The target is the hydrogenase maturation factor HypA from a Thermoplasmatota archaeon.

Target sequence: MEAYRKETMHEYSVMRQLVSALLDELEEKGVNKAKEVRIEVGELSFLGNEQLKFAFRTLSKDTILEGAELKVINVESKVRCEECGYEGSVNYSDDPAFHYNVPVISCPECGSNPDIIKGKETKIVGVTAVEEDDET

Starting nanobody, numbered sequentially along the chain: QVQLQESGGGLVQAGGSLRLSCKASGIILSLYINTWYRQAPGKERELVALITKSGDTMTVDSVKGRFTISRDNVQNTVYLEMNNLKPEDTAVYYCNAFTVKGSREYWGQGTQVTVSS

Predicted structure:
């Protein structure tokens, strides 16, 4: 089985991009304060939830996101194997080495290299704003 | 002109200790998230530790309990105290300062740490 080491800065780098994009969008929409941000995290990204939450808290300091809770929604994988016709999920959730050794994604039926349809991306899926009269 | 200058690297025996310093000029480090990264030969650069604007810290699991990041705001310097060093800690260590406000990021040139077995 081939594996490669996941860079440890990945969660912070991902969150830097998401927070920057979110702040631009919230400014455009006139949002003054957020209390919750929801993101989808694909299981084939192998991102650590605690590391993502720490990165969010760190990057949100001194912004309208400060103090907001990050809700992480894990998204199940979907692959399609052209060799054998398998279409479904793959499961790597039991590997304790997620932070260091990302597995090579293989078709669970035949072992060939499948097309990844879903489960690699991370994206913001929602924001809950704070109403002004809730802050006294 | 902004400059981050790392120092304190060198050759050390396994089990030994080093303290890296990153002195900044042209910026005030406490207005930035300060991060130490490292890059071993043939590997991608990886985060090792960071300290937030307010002074909260994080270290990655591989160095937890062995490395400590700190900042001296009077000296405008960030430190990485490295204890119980292992050969796998051998890398070039880089200082980084980043803030989302204005998307400003600065890098030092790096300092070599070599841990012999």
């Amino acid at each position: 089985m081939e594996a490669y080491r996941k860079e440890t800065m990945h969660e912070y780098s991902v969150m830097r991009q998401l927070v920057s994009a979110l702040l631009d969008e919230l400014e455009e929409k006139g949002v003054n304060k957020a209390k919750e941000v929801r993101i989808e995290v694909g299981e084939l990204s192998f991102l650590g939830n605690e590391q993502l939450k720490f990165a969010f808290r760190t990057l949100s300091k001194d912004t309208i996101l400060e103090g907001a809770e990050l809700k992480v929604i894990n998204v199940e994988s979907k692959v399609r194997c052209e060799e054998c016709g398998y279409e479904g999920s793959v499961n790597y959730s039991d590997d304790p080495a997620f932070h260091y050794n990302v597995p090579v994604i293989s078709c669970p039926e035949c072992g060939s290299n499948p097309d990844i349809i879903k489960g690699k991306e991370t994206k913001i899926v929602g924001v809950t704003a704070v109403e002004e009269d809730d802050e006294t | 002109q902004v400059q981050l200058q790392e120092s304190g690297g060198g050759l050390v025996q396994a089990g030994g200790s080093l303290r890296l310093s990153c002195k900044a000029s042209g910026i005030i480090l406490s207005l930035y998230i300060n991060t130490w990264y490292r890059q071993a030969p043939g590997k991608e650069r990886e985060l090792v530790a960071l300290i937030t604007k307010s002074g909260d810290t994080m270290t990655v699991d591989s160095v937890k309990g062995r490395f400590t990041i700190s900042r001296d705001n009077v000296q405008n310097t960030v430190y990485l105290e490295m204890n119980n060093l292992k050969p796998e800690d051998t890398a070039v260590y880089y200082c980084n300062a980043f803030t989302v406000k204005g998307s400003r990021e600065y890098w030092g040139q790096g300092t070599q740490v070599t841990v012999s077995s």

The structures and binding effects described here come from computation, and none has been measured.

What happens when the binder's CDR3 takes F to Y at position 98, where the ring rests against the target's R16 and L59? Predicted binding is much stronger, and this design becomes the current lead. Y98 keeps the same partners, but the pose shifts: the binder's I33 gains target Y12, its L47 trades M9 for H10, and its M58 also reaches H10. A ring with a polar tip may suit a site that is part charged and part greasy, though no hydrogen bond from the hydroxyl appears.

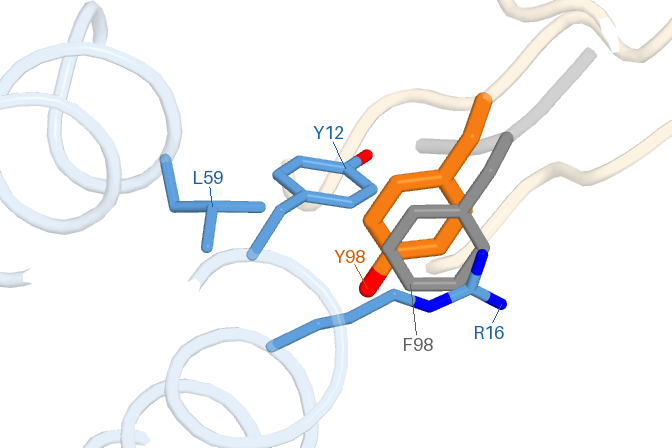
F to Y at position 98 beside Y12, R16 and L59, with the old side chain gray, the new one orange and target residues blue. The close-ups each come from a single predicted structure, whose polar contacts are dashed; only those that persist from model to model count as bonds in the text.

In CDR2, the binder's D56 only grazes the target's F54. How does D to G at position 56 fare? It ranks worse than the current lead and is dropped. Glycine makes no lasting contact with the target, and its flexibility may also loosen the loop.

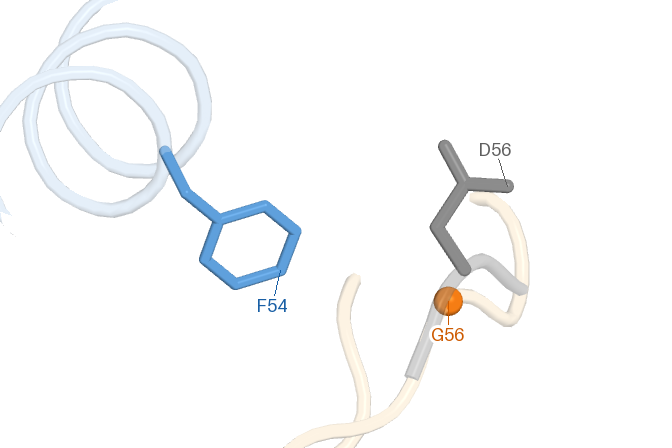
D to G at position 56, with target F54.

What about S to D at position 54 together with V to A at position 100? The binder's S54, in CDR2, has no steady partner, while its V100, in CDR3, lies against target L59 and T63. The pair is expected to help, and both substitutions are carried forward. D54 forms a salt bridge with target K61, and the binder's K53 now leans on K61 and hydrogen-bonds to its backbone. A100 only brushes target V19, L23, L59 and T63, and the binder's L47 and V60 lose H10. Charge pairing is a plausible source of the gain, but neither substitution is tested alone.

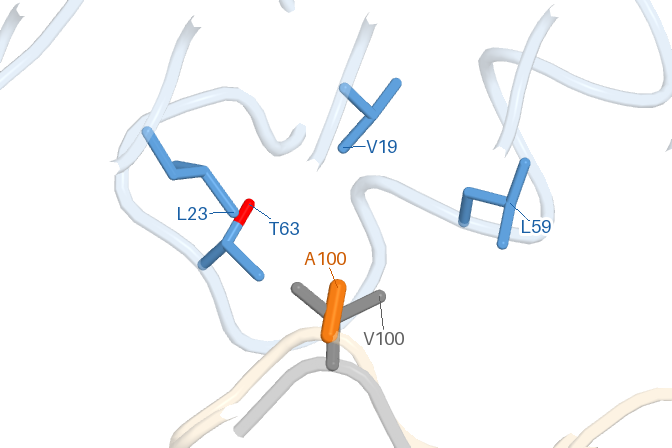
V to A at position 100, with target V19, L23, L59 and T63.

The binder's T52 sits against target F54 and T58, and its D54 pairs with K61. What follows from T to L at position 52 plus D to Q at position 54? This design scores far below the current lead, with no reliable placement on the target. Leucine may crowd the helix and glutamine gives up the charge, so either could be responsible.

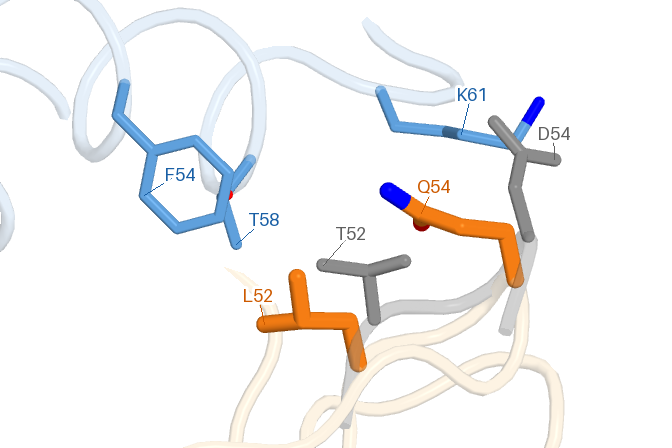
T to L at position 52 and D to Q at position 54, with target F54, T58 and K61.

How does CDR3 respond to Y to S at position 98 and S to N at position 103? The binder's Y98 covers target R16 and L59, whereas its S103 hardly reaches S20. Predicted binding is much weaker, and no dependable pose emerges. Losing the ring seems the likelier cause, though the two effects cannot be separated.

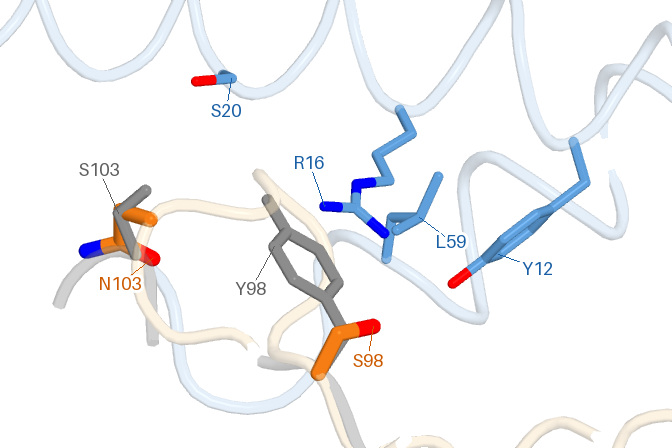
Y to S at position 98 and S to N at position 103, laid onto the earlier pose, with target Y12, R16, S20 and L59.

Suppose the binder takes K to P at position 53 and A to V at position 100: where does it rank? K53 touches target K61, bonds to its backbone and forms a salt bridge with D62, while A100 skims V19, L23, L59 and T63. The design ranks worse. P53 holds no steady contact, and V100 settles against target L23. The binder's L47 regains H10, but its E44 approaches the like-charged target E7. The lost lysine interactions probably matter, although valine may share the blame.

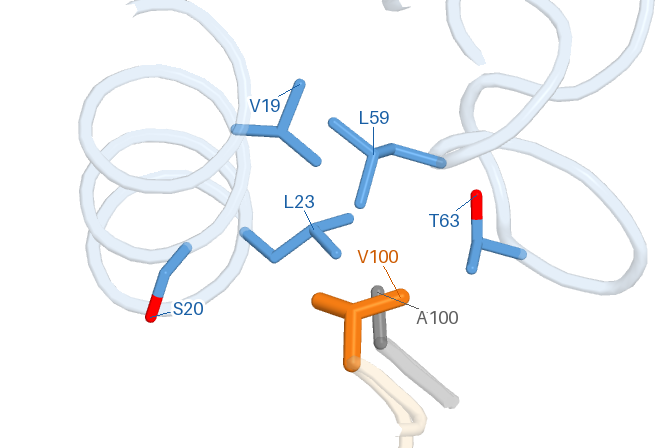
A to V at position 100, with target V19, S20, L23, L59 and T63.

What does T to S at position 52 do, given that the binder's threonine contacts target F54 and T58? The result is expected to be a stronger binder and becomes the current lead. S52 barely meets T58, but other binder residues gain contacts: L50 with target T58, D56 with F54 and L47 with H10. Removing a methyl group may let CDR2 settle closer, which would also fit the poor showing of the design with leucine here.

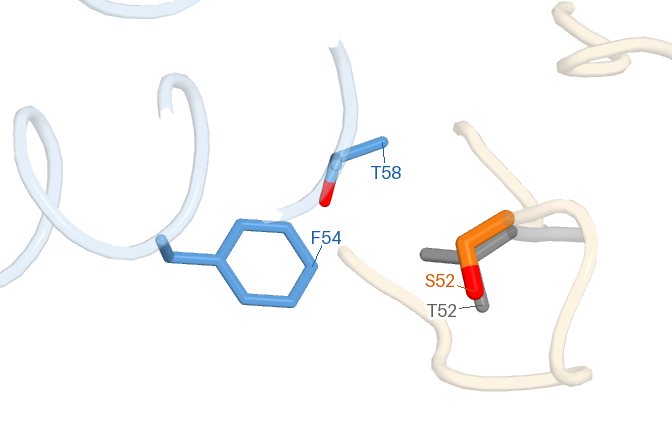
T to S at position 52, with target F54 and T58.

With the binder's Y98 lying on target R16 and L59, what is the effect of Y to W at position 98? It is expected to hurt badly. Tryptophan keeps both partners, but the binder's L47 loses target H10, its L50 loses F54, and its K53 loses the hydrogen bond to the K61 backbone. The larger ring probably nudges the rest of the binder out of position.

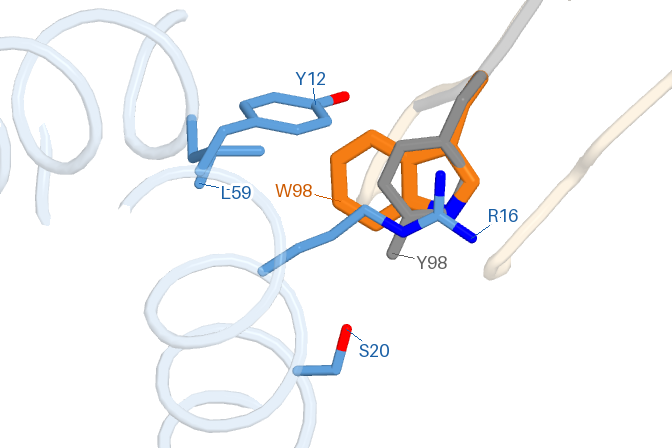
Y to W at position 98, with the old binder laid onto the new pose beside target Y12, R16, S20 and L59.

The binder's A100 lightly touches target V19, L23, L59 and T63. How does A to S at position 100 compare? It ranks about the same, and alanine stays. Serine hydrogen-bonds to the backbone of target L59, while the binder's L50 slips off T58. The new bond may merely repay the cost of taking a hydroxyl out of water.

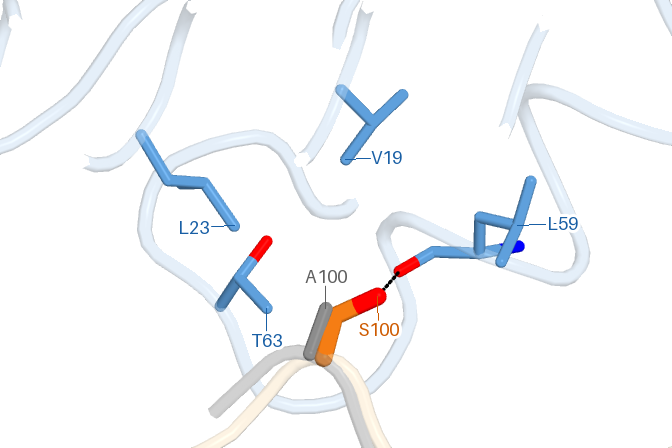
A to S at position 100, with target V19, L23, L59 and T63.

What comes of I to L at position 33 combined with Y to K at position 98? The binder's I33, in CDR1, nestles against target Y12, T58 and L59, and its Y98 against R16 and L59. The design ranks far worse and has no trustworthy pose. Lysine would put a positive charge beside target R16, and leucine branches differently from isoleucine, but their separate costs are unknown.

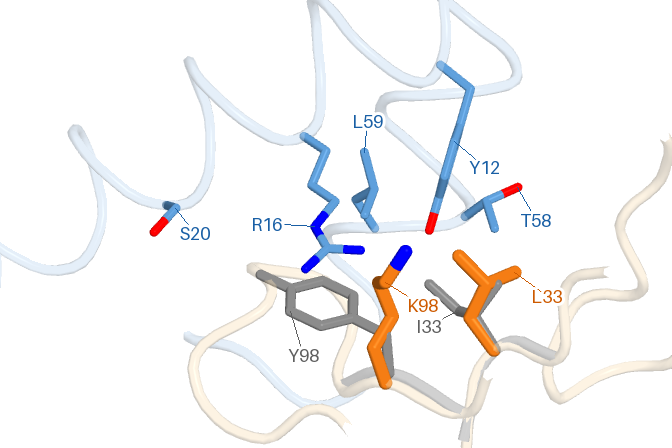
I to L at position 33 and Y to K at position 98, laid onto the earlier pose, with target Y12, R16, S20, T58 and L59.

And Y to R at position 98 alone, replacing the binder's ring on target R16 and L59? Predicted binding is far weaker, with no convincing complex. Arginine likely repels R16 and covers the nonpolar L59 poorly.

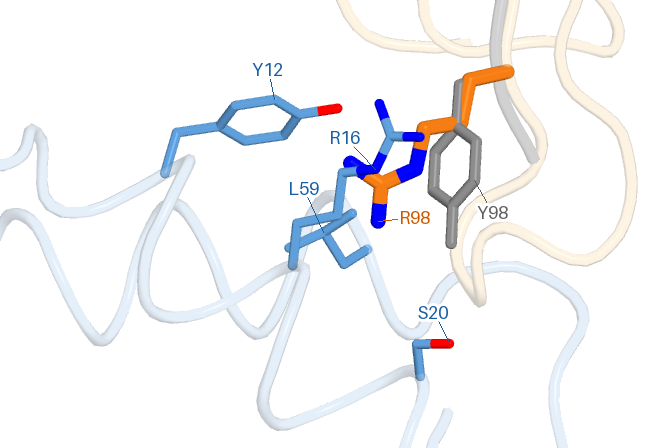
Y to R at position 98, laid onto the earlier pose, with target Y12, R16, S20 and L59.

In the current lead, the binder's D56 rests on target F54. What does D to T at position 56 bring? It scores below the lead. Threonine still contacts F54, but the binder's D54 loses its salt bridge to target K61, and its L50 leaves T58. Since glycine also hurts, aspartate may help shape CDR2 in a way that simple contact with the ring does not replace.

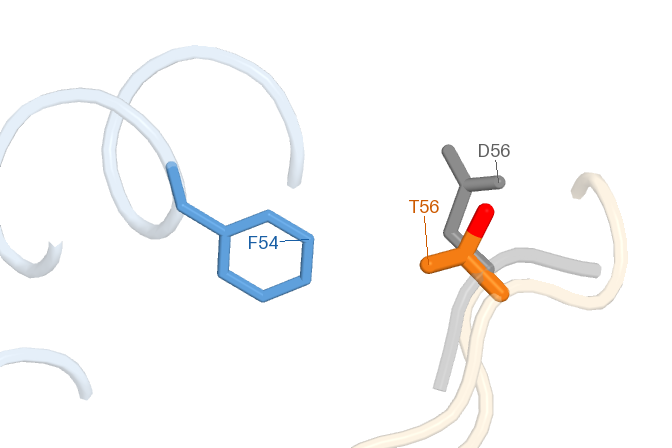
D to T at position 56, with target F54.

The binder's K101, in CDR3, lies against target D62. Where does K to R at position 101 land? Predicted binding is essentially unchanged, so lysine is kept. Arginine only skims target D62 and T63, suggesting a peripheral site that accepts either long, positive side chain.

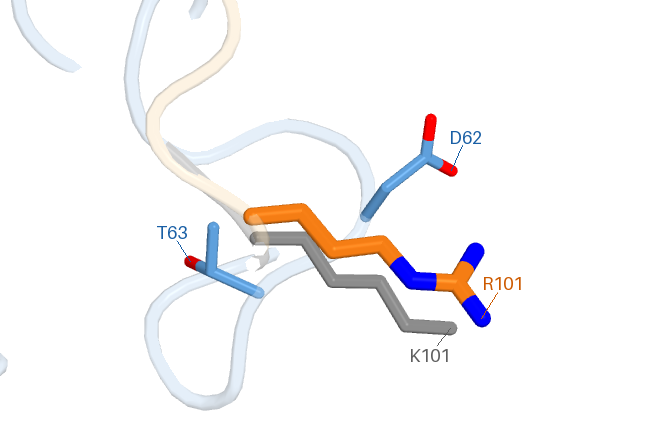
K to R at position 101, with target D62 and T63.

How does Y to N at position 98 rank, when it replaces the binder's tyrosine against target R16 and L59? It ranks worse. Asparagine hydrogen-bonds to target Y12 and R16 and still leans on R16, but gives up L59. The backbones of binder T99 and A100 bond to target R16 and S20 respectively, and A100 presses on V19, while the binder's L50 loses T58. These added polar contacts apparently fall short of replacing a ring that covers L59.

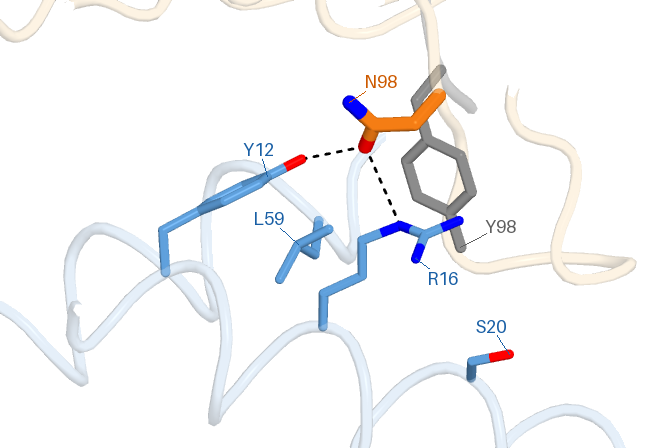
Y to N at position 98, with target Y12, R16, S20 and L59.

The binder's I33 fits among target Y12, T58 and L59. What is the outcome of I to F at position 33? This design is expected to be a much weaker binder, and its placement is uncertain. Phenylalanine is also hydrophobic, so the likely problem is the size and shape of its rigid ring.

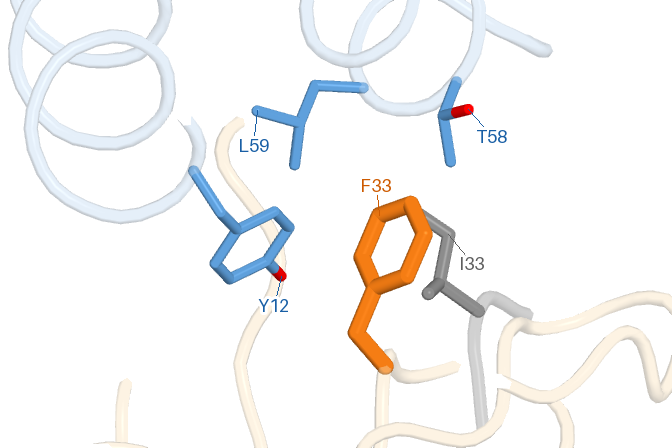
I to F at position 33, with target Y12, T58 and L59.

What about I to R at position 33, again replacing the binder's isoleucine against target Y12, T58 and L59? It scores far below the current lead and finds no credible pose. A long, charged side chain probably suits this snug, largely nonpolar spot poorly.

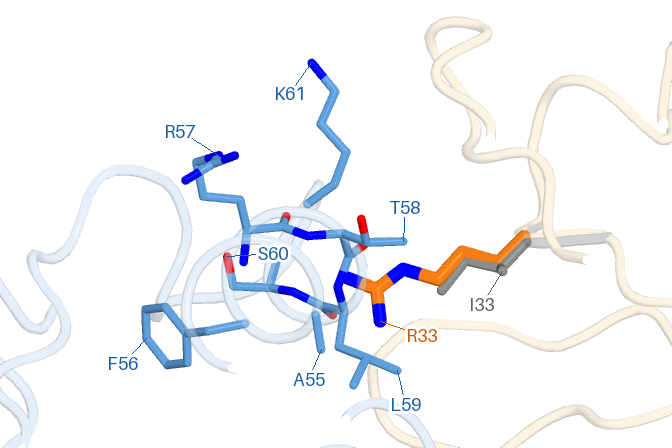
I to R at position 33, laid onto the earlier pose, with the target stretch from A55 to K61.

The best design overall carries F to Y at position 98, S to D at position 54, V to A at position 100 and T to S at position 52. It ranks far better than the starting nanobody, and its interface is predicted with confidence.

Final sequence: QVQLQESGGGLVQAGGSLRLSCKASGIILSLYINTWYRQAPGKERELVALISKDGDTMTVDSVKGRFTISRDNVQNTVYLEMNNLKPEDTAVYYCNAYTAKGSREYWGQGTQVTVSS

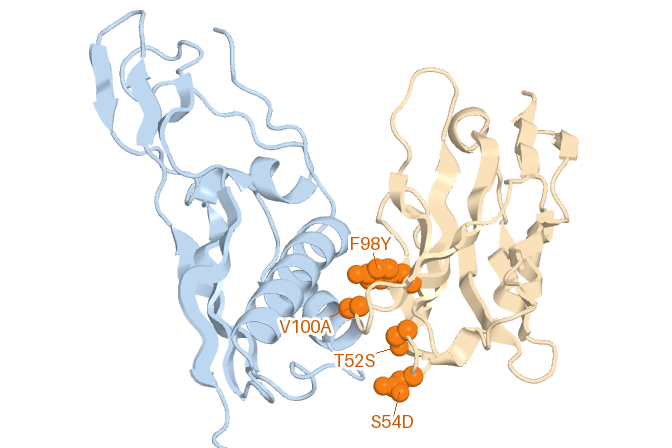
The whole final complex, with the target pale blue, the binder pale orange and the side chains that differ from the start as orange spheres.

Against this target, the predictions favor a closely fitted core: isoleucine at binder position 33 against target Y12, T58 and L59, and tyrosine at binder position 98 over R16 and L59. The binder's L47, L50, M58 and V60 extend the packing across target H10, Y12, F54 and T58, and its E105 pairs with R16, though these positions are never varied.

In CDR2, the predictions favor a small serine at position 52 and aspartate at 56. They also favor K53 and D54 facing target D62 and K61, on evidence from paired substitutions only. Binder position 100 accepts alanine or serine, and 101 accepts lysine or arginine. The choices expected to hurt are a bulky or positively charged residue at 33, a larger ring, positive charge or small polar side chain at 98, glycine or threonine at 56, and probably anything that breaks the charge pairs with the target's K61–D62 loop.